The DUF4404 family protein from an unclassified Streptomyces poses a problem of mixed chemistry. At the largely helical site considered here, leucine and alanine side chains lie among asparagines, a glutamate and a histidine, so a binder must cover nonpolar surface while supplying partners for the polar groups it buries. The binder is a 126-residue nanobody (VHH).

Target sequence, possibly one domain of the protein: MPTHELRTSLTTLREQAADPSLSPGERAHLADLVTRLEAAAAREDHSAEDHSAEGGLLEGLNQSLARFEINHPRIGATLNSIAHSLTSMGV

Starting nanobody: QVQLVESGGGLVQAGGSLRLSCAASGNIYNIESVGWYRQTPGSQRELVATIDGENGGFAGNTNYVDSVKGRFTISGDNAKNTVYLQMSSLKPEDTAVYYCNLKQKVSRKGLILRYWGQGTQVTVSS

In silico complex, binder last:
Amino acid sequence: MPTHELRTSLTTLREQAADPSLSPGERAHLADLVTRLEAAAAREDHSAEDHSAEGGLLEGLNQSLARFEINHPRIGATLNSIAHSLTSMGV
Amino acid sequence: QVQLVESGGGLVQAGGSLRLSCAASGNIYNIESVGWYRQTPGSQRELVATIDGENGGFAGNTNYVDSVKGRFTISGDNAKNTVYLQMSSLKPEDTAVYYCNLKQKVSRKGLILRYWGQGTQVTVSS
């Protein structure tokens, strides 16, 4: 179930975002991304604002995927799972 | 979902050669790039070589880090969904775990998924 997988991955990412090896900027960025993704995942309906915010959210996800895949491979893997879940949901 | 399995690593004398293989399986489409990385204990993975996706396969431009130029060649076999790293004139400094990475564009909105294999050990003895 993509929605359940998405929520599980977001819980994991929230825990990973507290990693003390991350810079303060990295932690803030991931915390913001997690919060925005959790908010999007909690909404069941199709609002016009979901489409507007979705573009910036996906751009942020792409940037995080690129940034973390080498230096923090566990975070990168979790971000990849999130992206895969979103694609499975038609995003 | 894409799975990557590296193979071809092992122990080799300095000056020797090895060919690594990265076999990809699953839903392979819209390949952005495939790359080889290597890692020694206590260090980050470093890029070794990439091949861009092009014409529905592993056929685009290649790129190499300076330390391997002229010694390593990345290539692909579209029929086998496999990317190779031919390593020649191996040096003890090339000793590392080698990882394959595949980047795949999976949505019209530009999301790029990144897949990694488990790695294969290359040990170059002096």

All structures and binding effects are computed and await experimental testing. Residues are numbered sequentially along each chain, without an antibody numbering scheme.

In the starting model, the nanobody's third complementarity-determining region (CDR3) lies along the target helices, with backbone hydrogen bonds to target N62 and N80. Binder N101, K103 and R114 surround target E69, while framework residues Y37 and W116 rest against target I70. Each variant is built from and compared with the reference, the best design so far, which is initially the starting nanobody.

## Variant 1: L111F/L113I

The CDR3 changes L111F/L113I are predicted to be strongly deleterious. In the reference, binder L111 sits against target L61 and A83, and binder L113 against target N80, A83 and H84. The variant cannot be placed reliably on the target. Both replacements are hydrophobic, which suggests a problem of shape, although neither is tested alone.

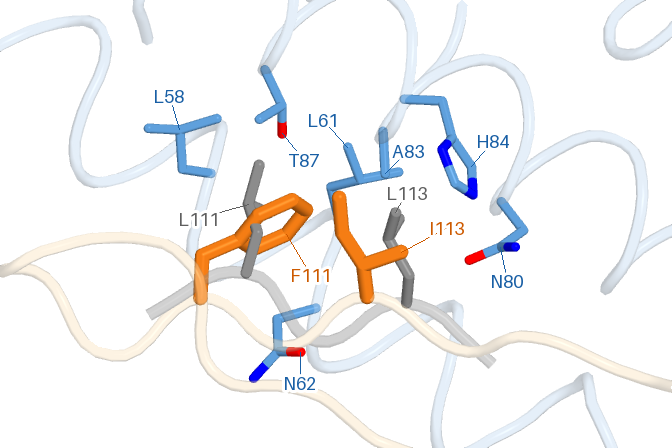
L111F/L113I near target L61, N80, A83 and H84, with old side chains in gray, new ones in orange and target residues in blue. Here and below, any dashes link polar atoms that lie close in one sampled model; only those that persist from model to model count as bonds in the text.

## Variant 2: K103E/S107I

With K103E/S107I, predicted affinity decreases sharply. Binder K103 originally forms a salt bridge with target E69, whereas binder S107 only grazes target V91. No dependable complex emerges. Repulsion between the new glutamate and target E69 is a plausible cause, but S107I may also contribute.

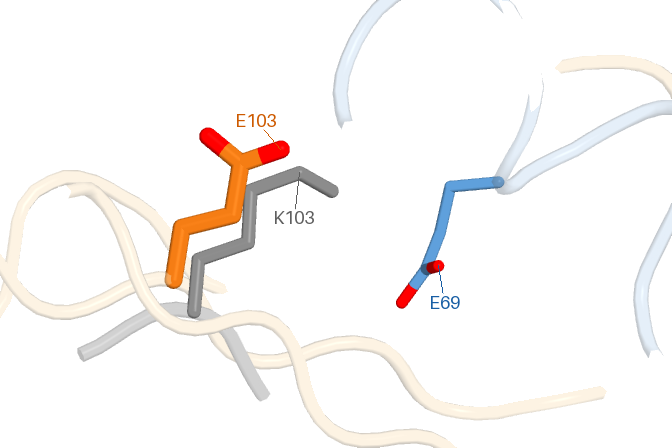
The K103E change beside target E69.

## Variant 3: R114F

R114F alone makes the modelled interaction much weaker. The binder arginine lies along target L65, A66 and E69 and forms a salt bridge with E69. Phenylalanine keeps the backbone hydrogen bond to target N80 and contacts L65, E69 and G76, but the salt bridge is gone. A bulky ring that offers no hydrogen bond is probably a poor neighbor for the carboxylate.

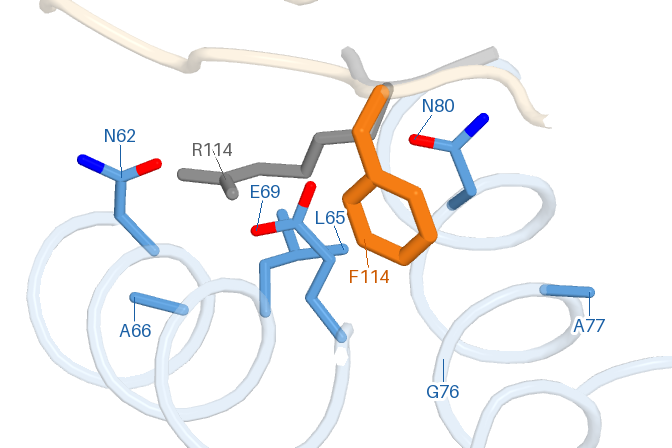
R114F among target L65, A66, E69, G76 and N80.

## Variant 4: N101L/R114N/Y115M

N101L/R114N/Y115M is far inferior by the score. In the reference, target E69 receives a hydrogen bond from binder N101 and a salt bridge from R114, while binder Y115 brushes target N80 and H84. The new binding geometry is uncertain. Disturbing the polar surroundings of E69 may be costly, though the individual effects cannot be separated.

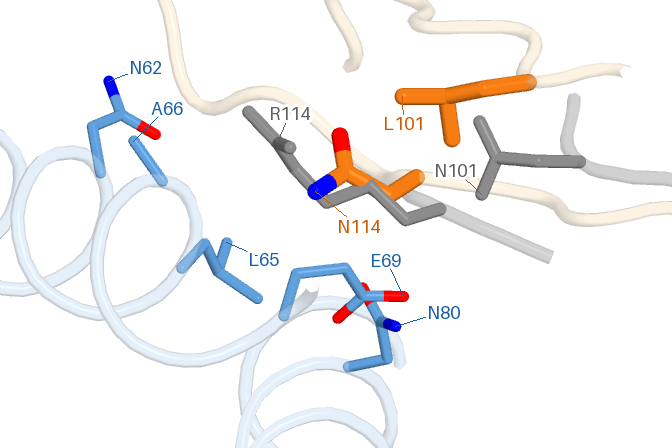
N101L and R114N with target L65, E69 and N80.

## Variant 5: G110Y/L111M/R114E

The G110Y/L111M/R114E variant is expected to be a much weaker binder. Its changes affect a glycine whose backbone bonds to target N62, the leucine against target L61 and A83, and the arginine paired with target E69. No credible pose is obtained. Like charges near E69 and crowding at the former glycine are both possible explanations.

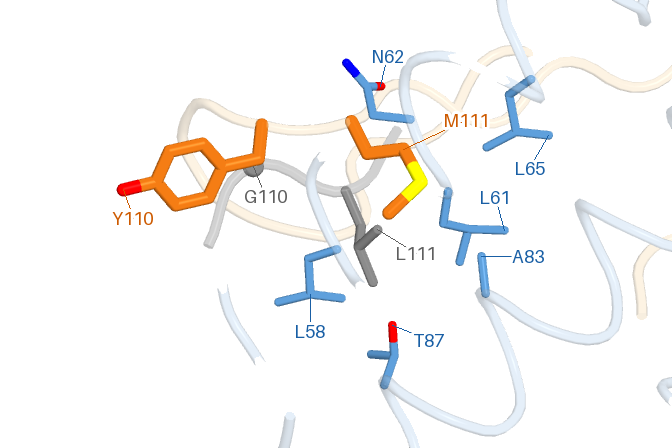
G110Y and L111M near target L58, L61, N62 and A83.

## Variant 6: L111F/L113V

Predicted affinity decreases greatly with L111F/L113V. The original binder leucines together cover target L61, N80, A83 and H84, and their replacements yield no trustworthy arrangement. Because variant 1 shares L111F and behaves similarly, suspicion falls on the aromatic ring, but the accompanying changes prevent a firm assignment.

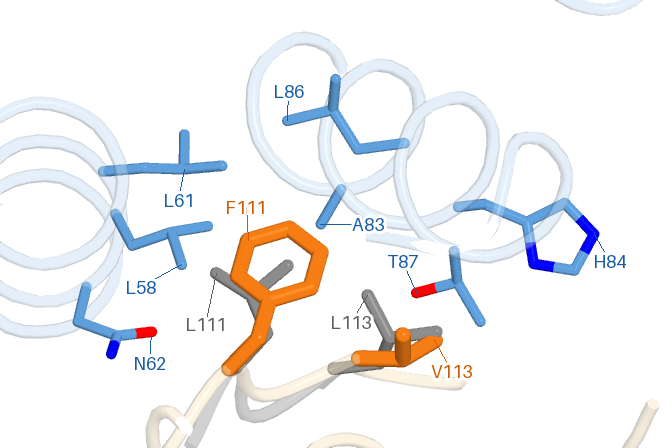
L111F/L113V with target L61, A83, H84 and L86.

## Variant 7: I112S/R114Y

I112S/R114Y leaves the modelled interaction far weaker. Binder I112 originally bonds to target N62 through its backbone, which serine could in principle also do, but the variant's contacts cannot be established. Tyrosine removes the charge facing target E69 and may share the difficulty of phenylalanine at binder position 114. An added cost from I112S remains possible.

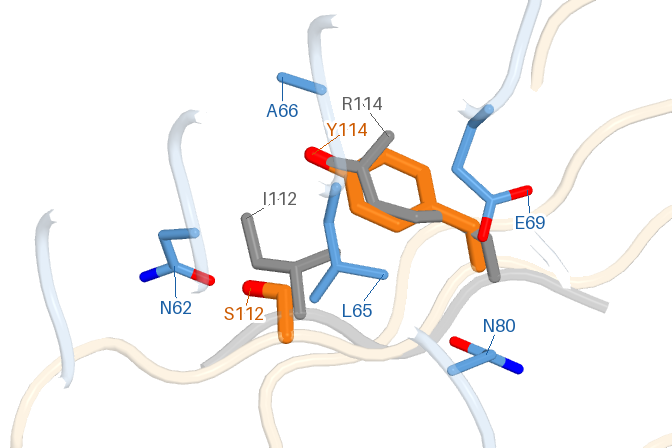
I112S/R114Y beside target N62, L65, E69 and N80.

## Variant 8: Y115N

Y115N is predicted to be neutral and is not retained. The binder tyrosine has only marginal contact with target N80 and H84, and asparagine just reaches H84. Elsewhere, binder K109 gains packing against target E54, while binder R114 loses its packing against target A66 and E69. The aromatic ring appears to contribute little.

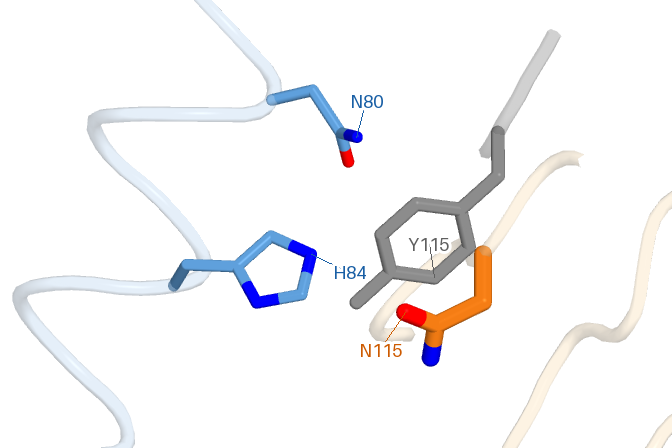
Y115N next to target N80 and H84.

## Variant 9: R114S

With R114S, predicted affinity increases, and this variant becomes the reference. Serine replaces the salt bridge to target E69 with a hydrogen bond and gives up packing on A66 and E69. It preserves the contact with target L65 and the backbone bond to N80. A compact hydroxyl may satisfy the carboxylate without the cost of ordering a long, flexible arginine, particularly with binder K103 available as a countercharge.

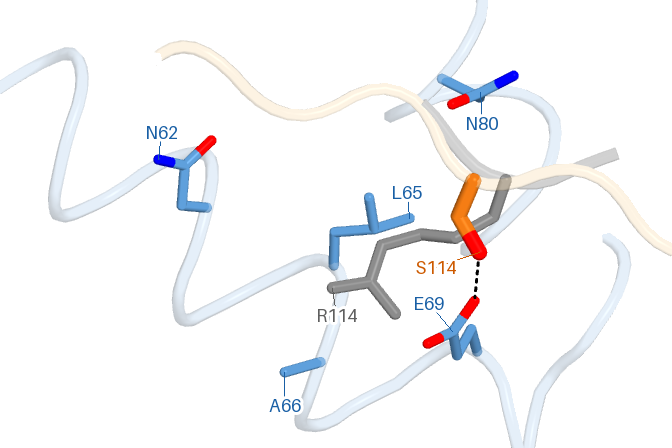
R114S with target L65, A66, E69 and N80.

## Variant 10: G110T

Made on the R114S background, G110T is inferior by the score. The backbone hydrogen bond from this binder position to target N62 persists, so the contacts do not explain the loss. Glycine may allow a loop conformation that is less comfortable for a β-branched residue.

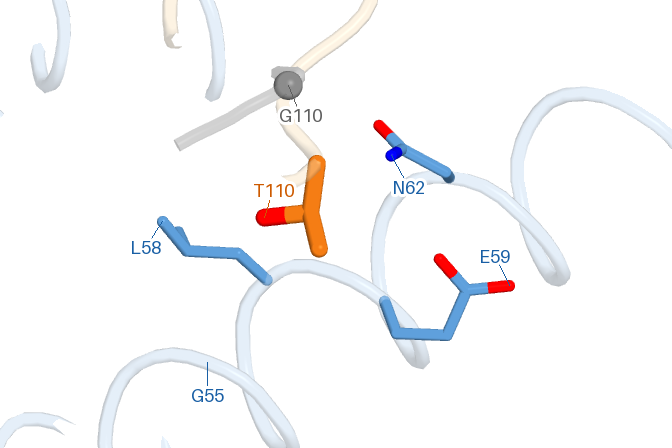
G110T near target G55, L58, E59 and N62.

## Variant 11: L111I/I112P/S114R

L111I/I112P/S114R is predicted to be highly deleterious. Binder I111 adds contacts with target L58 and N62, and the restored arginine regains its salt bridge to target E69 and bonds to N62. Binder L113 and Y115 also gain packing on target T87 and H84, respectively. However, the backbone hydrogen bonds from binder positions 110 and 112 to target N62 both disappear. Proline lacks an amide hydrogen and restricts the backbone, so it may disrupt a pairing that extra side-chain contacts cannot replace.

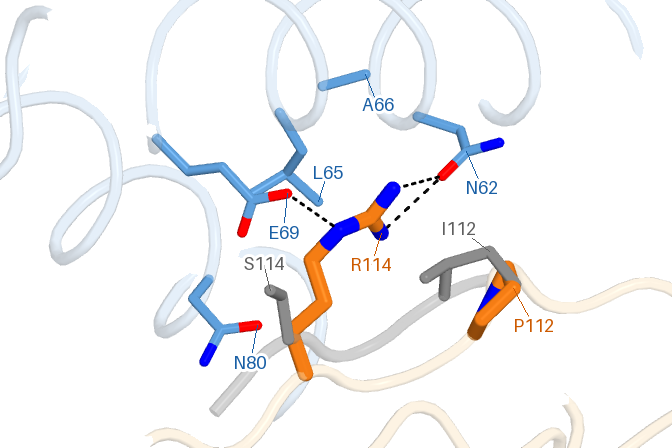
I112P and S114R with target N62, L65, E69 and N80.

## Variant 12: L113K/S114N

The modelled interaction gets much weaker with L113K/S114N. In the reference, binder L113 covers target N80, A83 and H84, and binder S114 bonds to target E69. The variant has no well-defined position on the target. Partial burial of the lysine charge could be responsible, as could a poor fit of the larger asparagine.

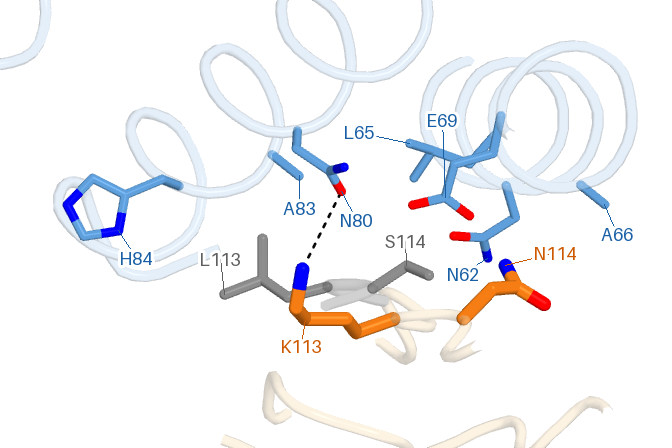
L113K/S114N among target E69, N80, A83 and H84.

## Variant 13: I112A

I112A is expected to give a far weaker binder. Alanine maintains the backbone hydrogen bond to target N62 but loses the packing that isoleucine makes against that residue in the current reference. This isolated change suggests that binder position 112 needs side-chain bulk, perhaps to shield the hydrogen bond or to support the local backbone conformation.

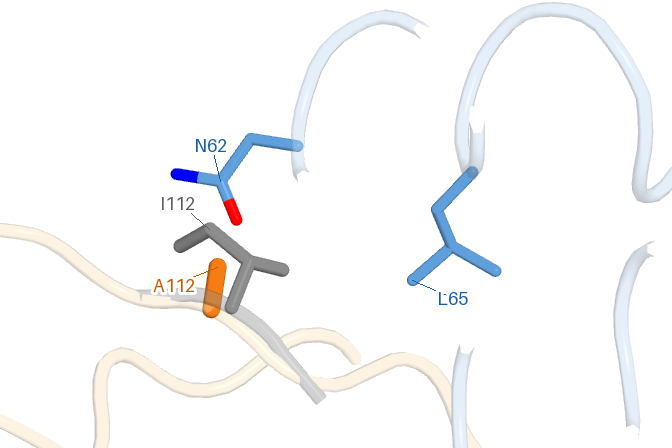
I112A beside target N62 and L65.

## Variant 14: S107Y

Predicted affinity decreases with S107Y. The binder serine lies just within reach of target V91, whereas tyrosine finds no persistent partner. A salt bridge between binder K109 and target E54 is also lost, suggesting that the larger residue alters the neighboring loop without adding useful contact.

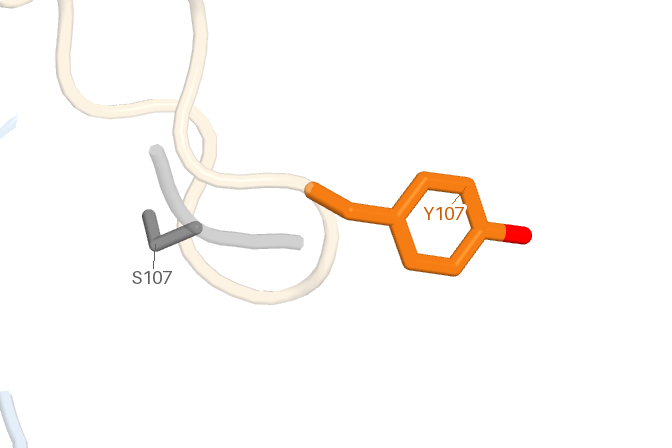
S107Y, with the old binder laid onto the new pose and no target residue close enough to be drawn.

## Variant 15: L111N

L111N ranks as far inferior by the score. The binder leucine occupies a nonpolar patch formed by target L61 and A83, and with asparagine no reliable complex is predicted. The two side chains are broadly similar in shape, so the result points to a need for hydrophobicity. An amide buried here would probably shed water without gaining adequate partners.

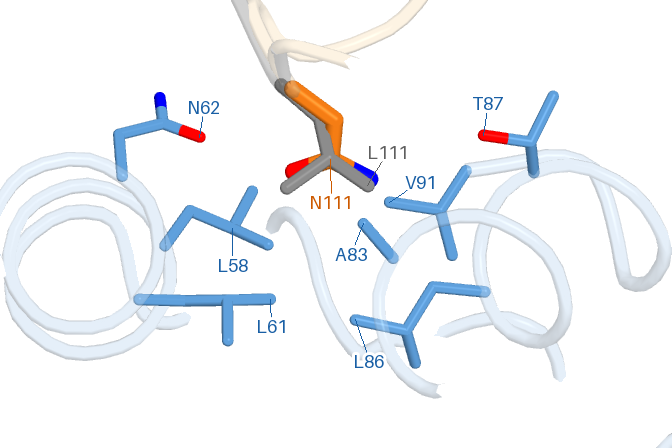
L111N amid target L58, L61, A83 and L86.

## Variant 16: G110A/S114D

G110A/S114D causes a large decrease in predicted affinity. Binder G110 and S114 originally form hydrogen bonds to target N62 and to target E69 and N80, respectively, and the new contacts are unresolved. Aspartate would bring a negative charge close to E69. Losing the glycine may add a penalty, as G110T suggests.

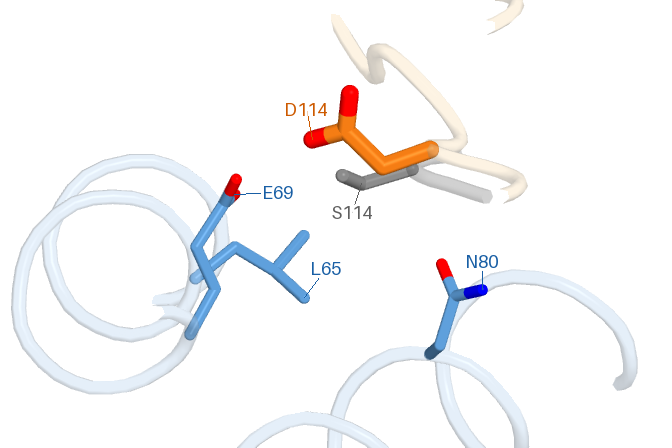
The S114D change near target L65, E69 and N80.

## Variant 17: I112L/L113V/Y115D

I112L/L113V/Y115D is predicted to be beneficial, and all three changes join R114S in the reference. Binder L112 preserves both the backbone bond and the packing at target N62. The shorter V113 stays against target A83 and H84 but no longer covers N80. Binder D115 forms hydrogen bonds to target N80 and H84, which tyrosine scarcely reached. These bonds are a plausible source of the gain, although no variant isolates them. The tolerance of valine here also adds to the suspicion of L111F in variant 6.

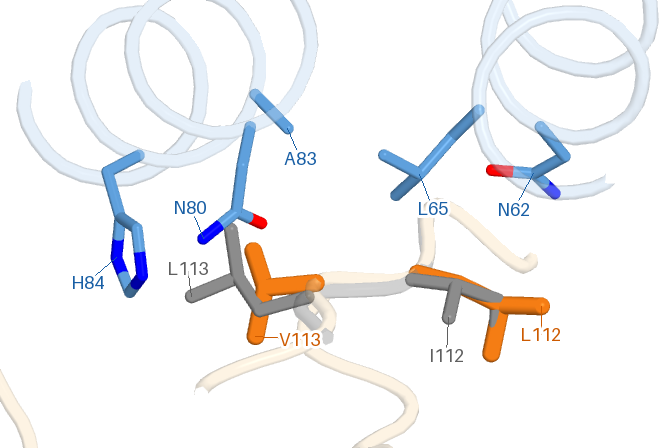
I112L and L113V with target N62, N80, A83 and H84.

## Variant 18: S107Y

Repeated on the updated reference, S107Y again makes the modelled interaction weaker. Tyrosine loses the serine's glancing contact with target V91 and makes no stable contact of its own. Binder Y29, K109 and L112 gain packing on target T87, V91 and L65, respectively, so the contacts offer no clear reason for the decline.

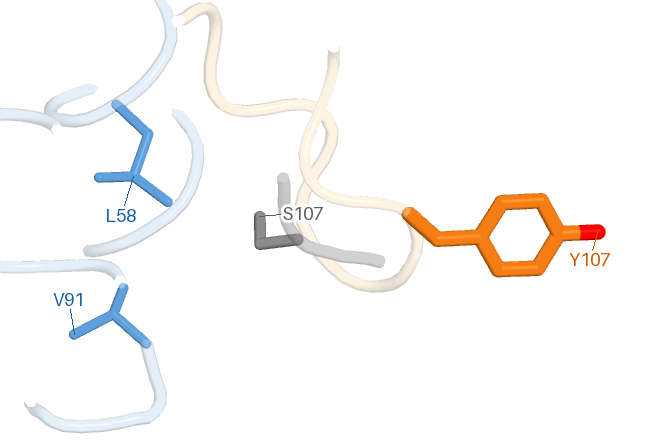
S107Y with target L58 and V91.

## Variant 19: L112F/V113T

L112F/V113T is superior by the score and becomes the reference. Binder F112 retains the backbone bond and packing at target N62, and binder T113 contacts target A83 and H84 as valine does. These unchanged partners leave the gain unexplained. The ring may cover N62 more fully, or threonine may suit the partly polar surroundings of H84, but neither change can be credited separately.

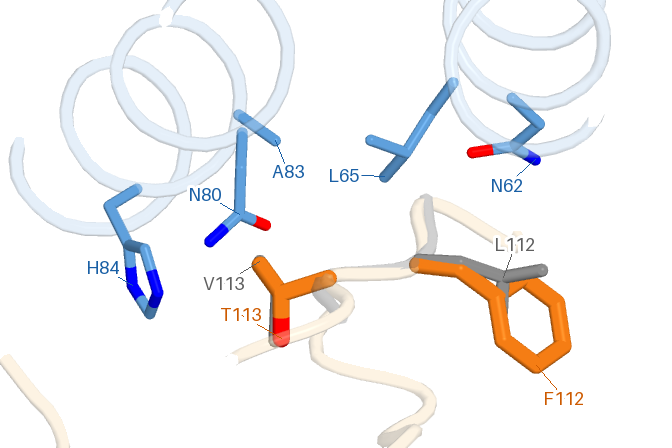
L112F/V113T beside target N62, L65, A83 and H84.

## Final design and site preferences

Variant 19 is the best design overall. It differs from the starting nanobody by I112F/L113T/R114S/Y115D, has a confidently modelled interface and is expected to be a much stronger binder.

Final sequence: QVQLVESGGGLVQAGGSLRLSCAASGNIYNIESVGWYRQTPGSQRELVATIDGENGGFAGNTNYVDSVKGRFTISGDNAKNTVYLQMSSLKPEDTAVYYCNLKQKVSRKGLFTSDWGQGTQVTVSS

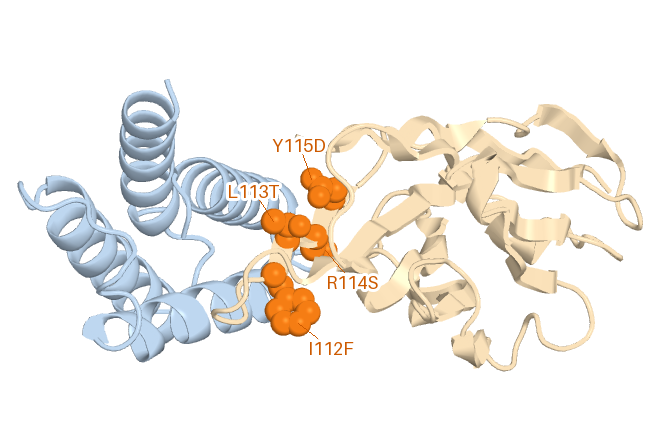
The final complex, with the target in pale blue, the binder in pale orange and the side chains of I112F/L113T/R114S/Y115D as orange spheres.

The predictions favor an interface carried by binder residues 110 to 115, with backbone hydrogen bonds from positions 110 and 112 to target N62 and from position 114 to target N80. Glycine is preferred at 110. Leucine is preferred at 111, where it meets target L61, A83 and L86, and position 112 favors a large hydrophobic residue such as isoleucine, leucine or phenylalanine.

The remainder of this binder segment can be smaller and more polar. Valine and threonine at 113 both appear in improved combinations, lying against target A83 and H84. Serine is the best residue tested at 114, where it bonds to target E69, and aspartate at 115 supplies hydrogen bonds to target N80 and H84. Around this core, the best design keeps binder K103 and W116 at target E69, with binder Y37, Q44 and W116 against target I70.

The predictions argue directly against threonine at binder position 110, asparagine at 111, alanine at 112, phenylalanine at 114 and tyrosine at 107. With less certainty, because the evidence comes from combined changes, they also disfavor an aromatic ring at 111, proline at 112, lysine at 113, and acidic residues at 103 or 114 facing target E69.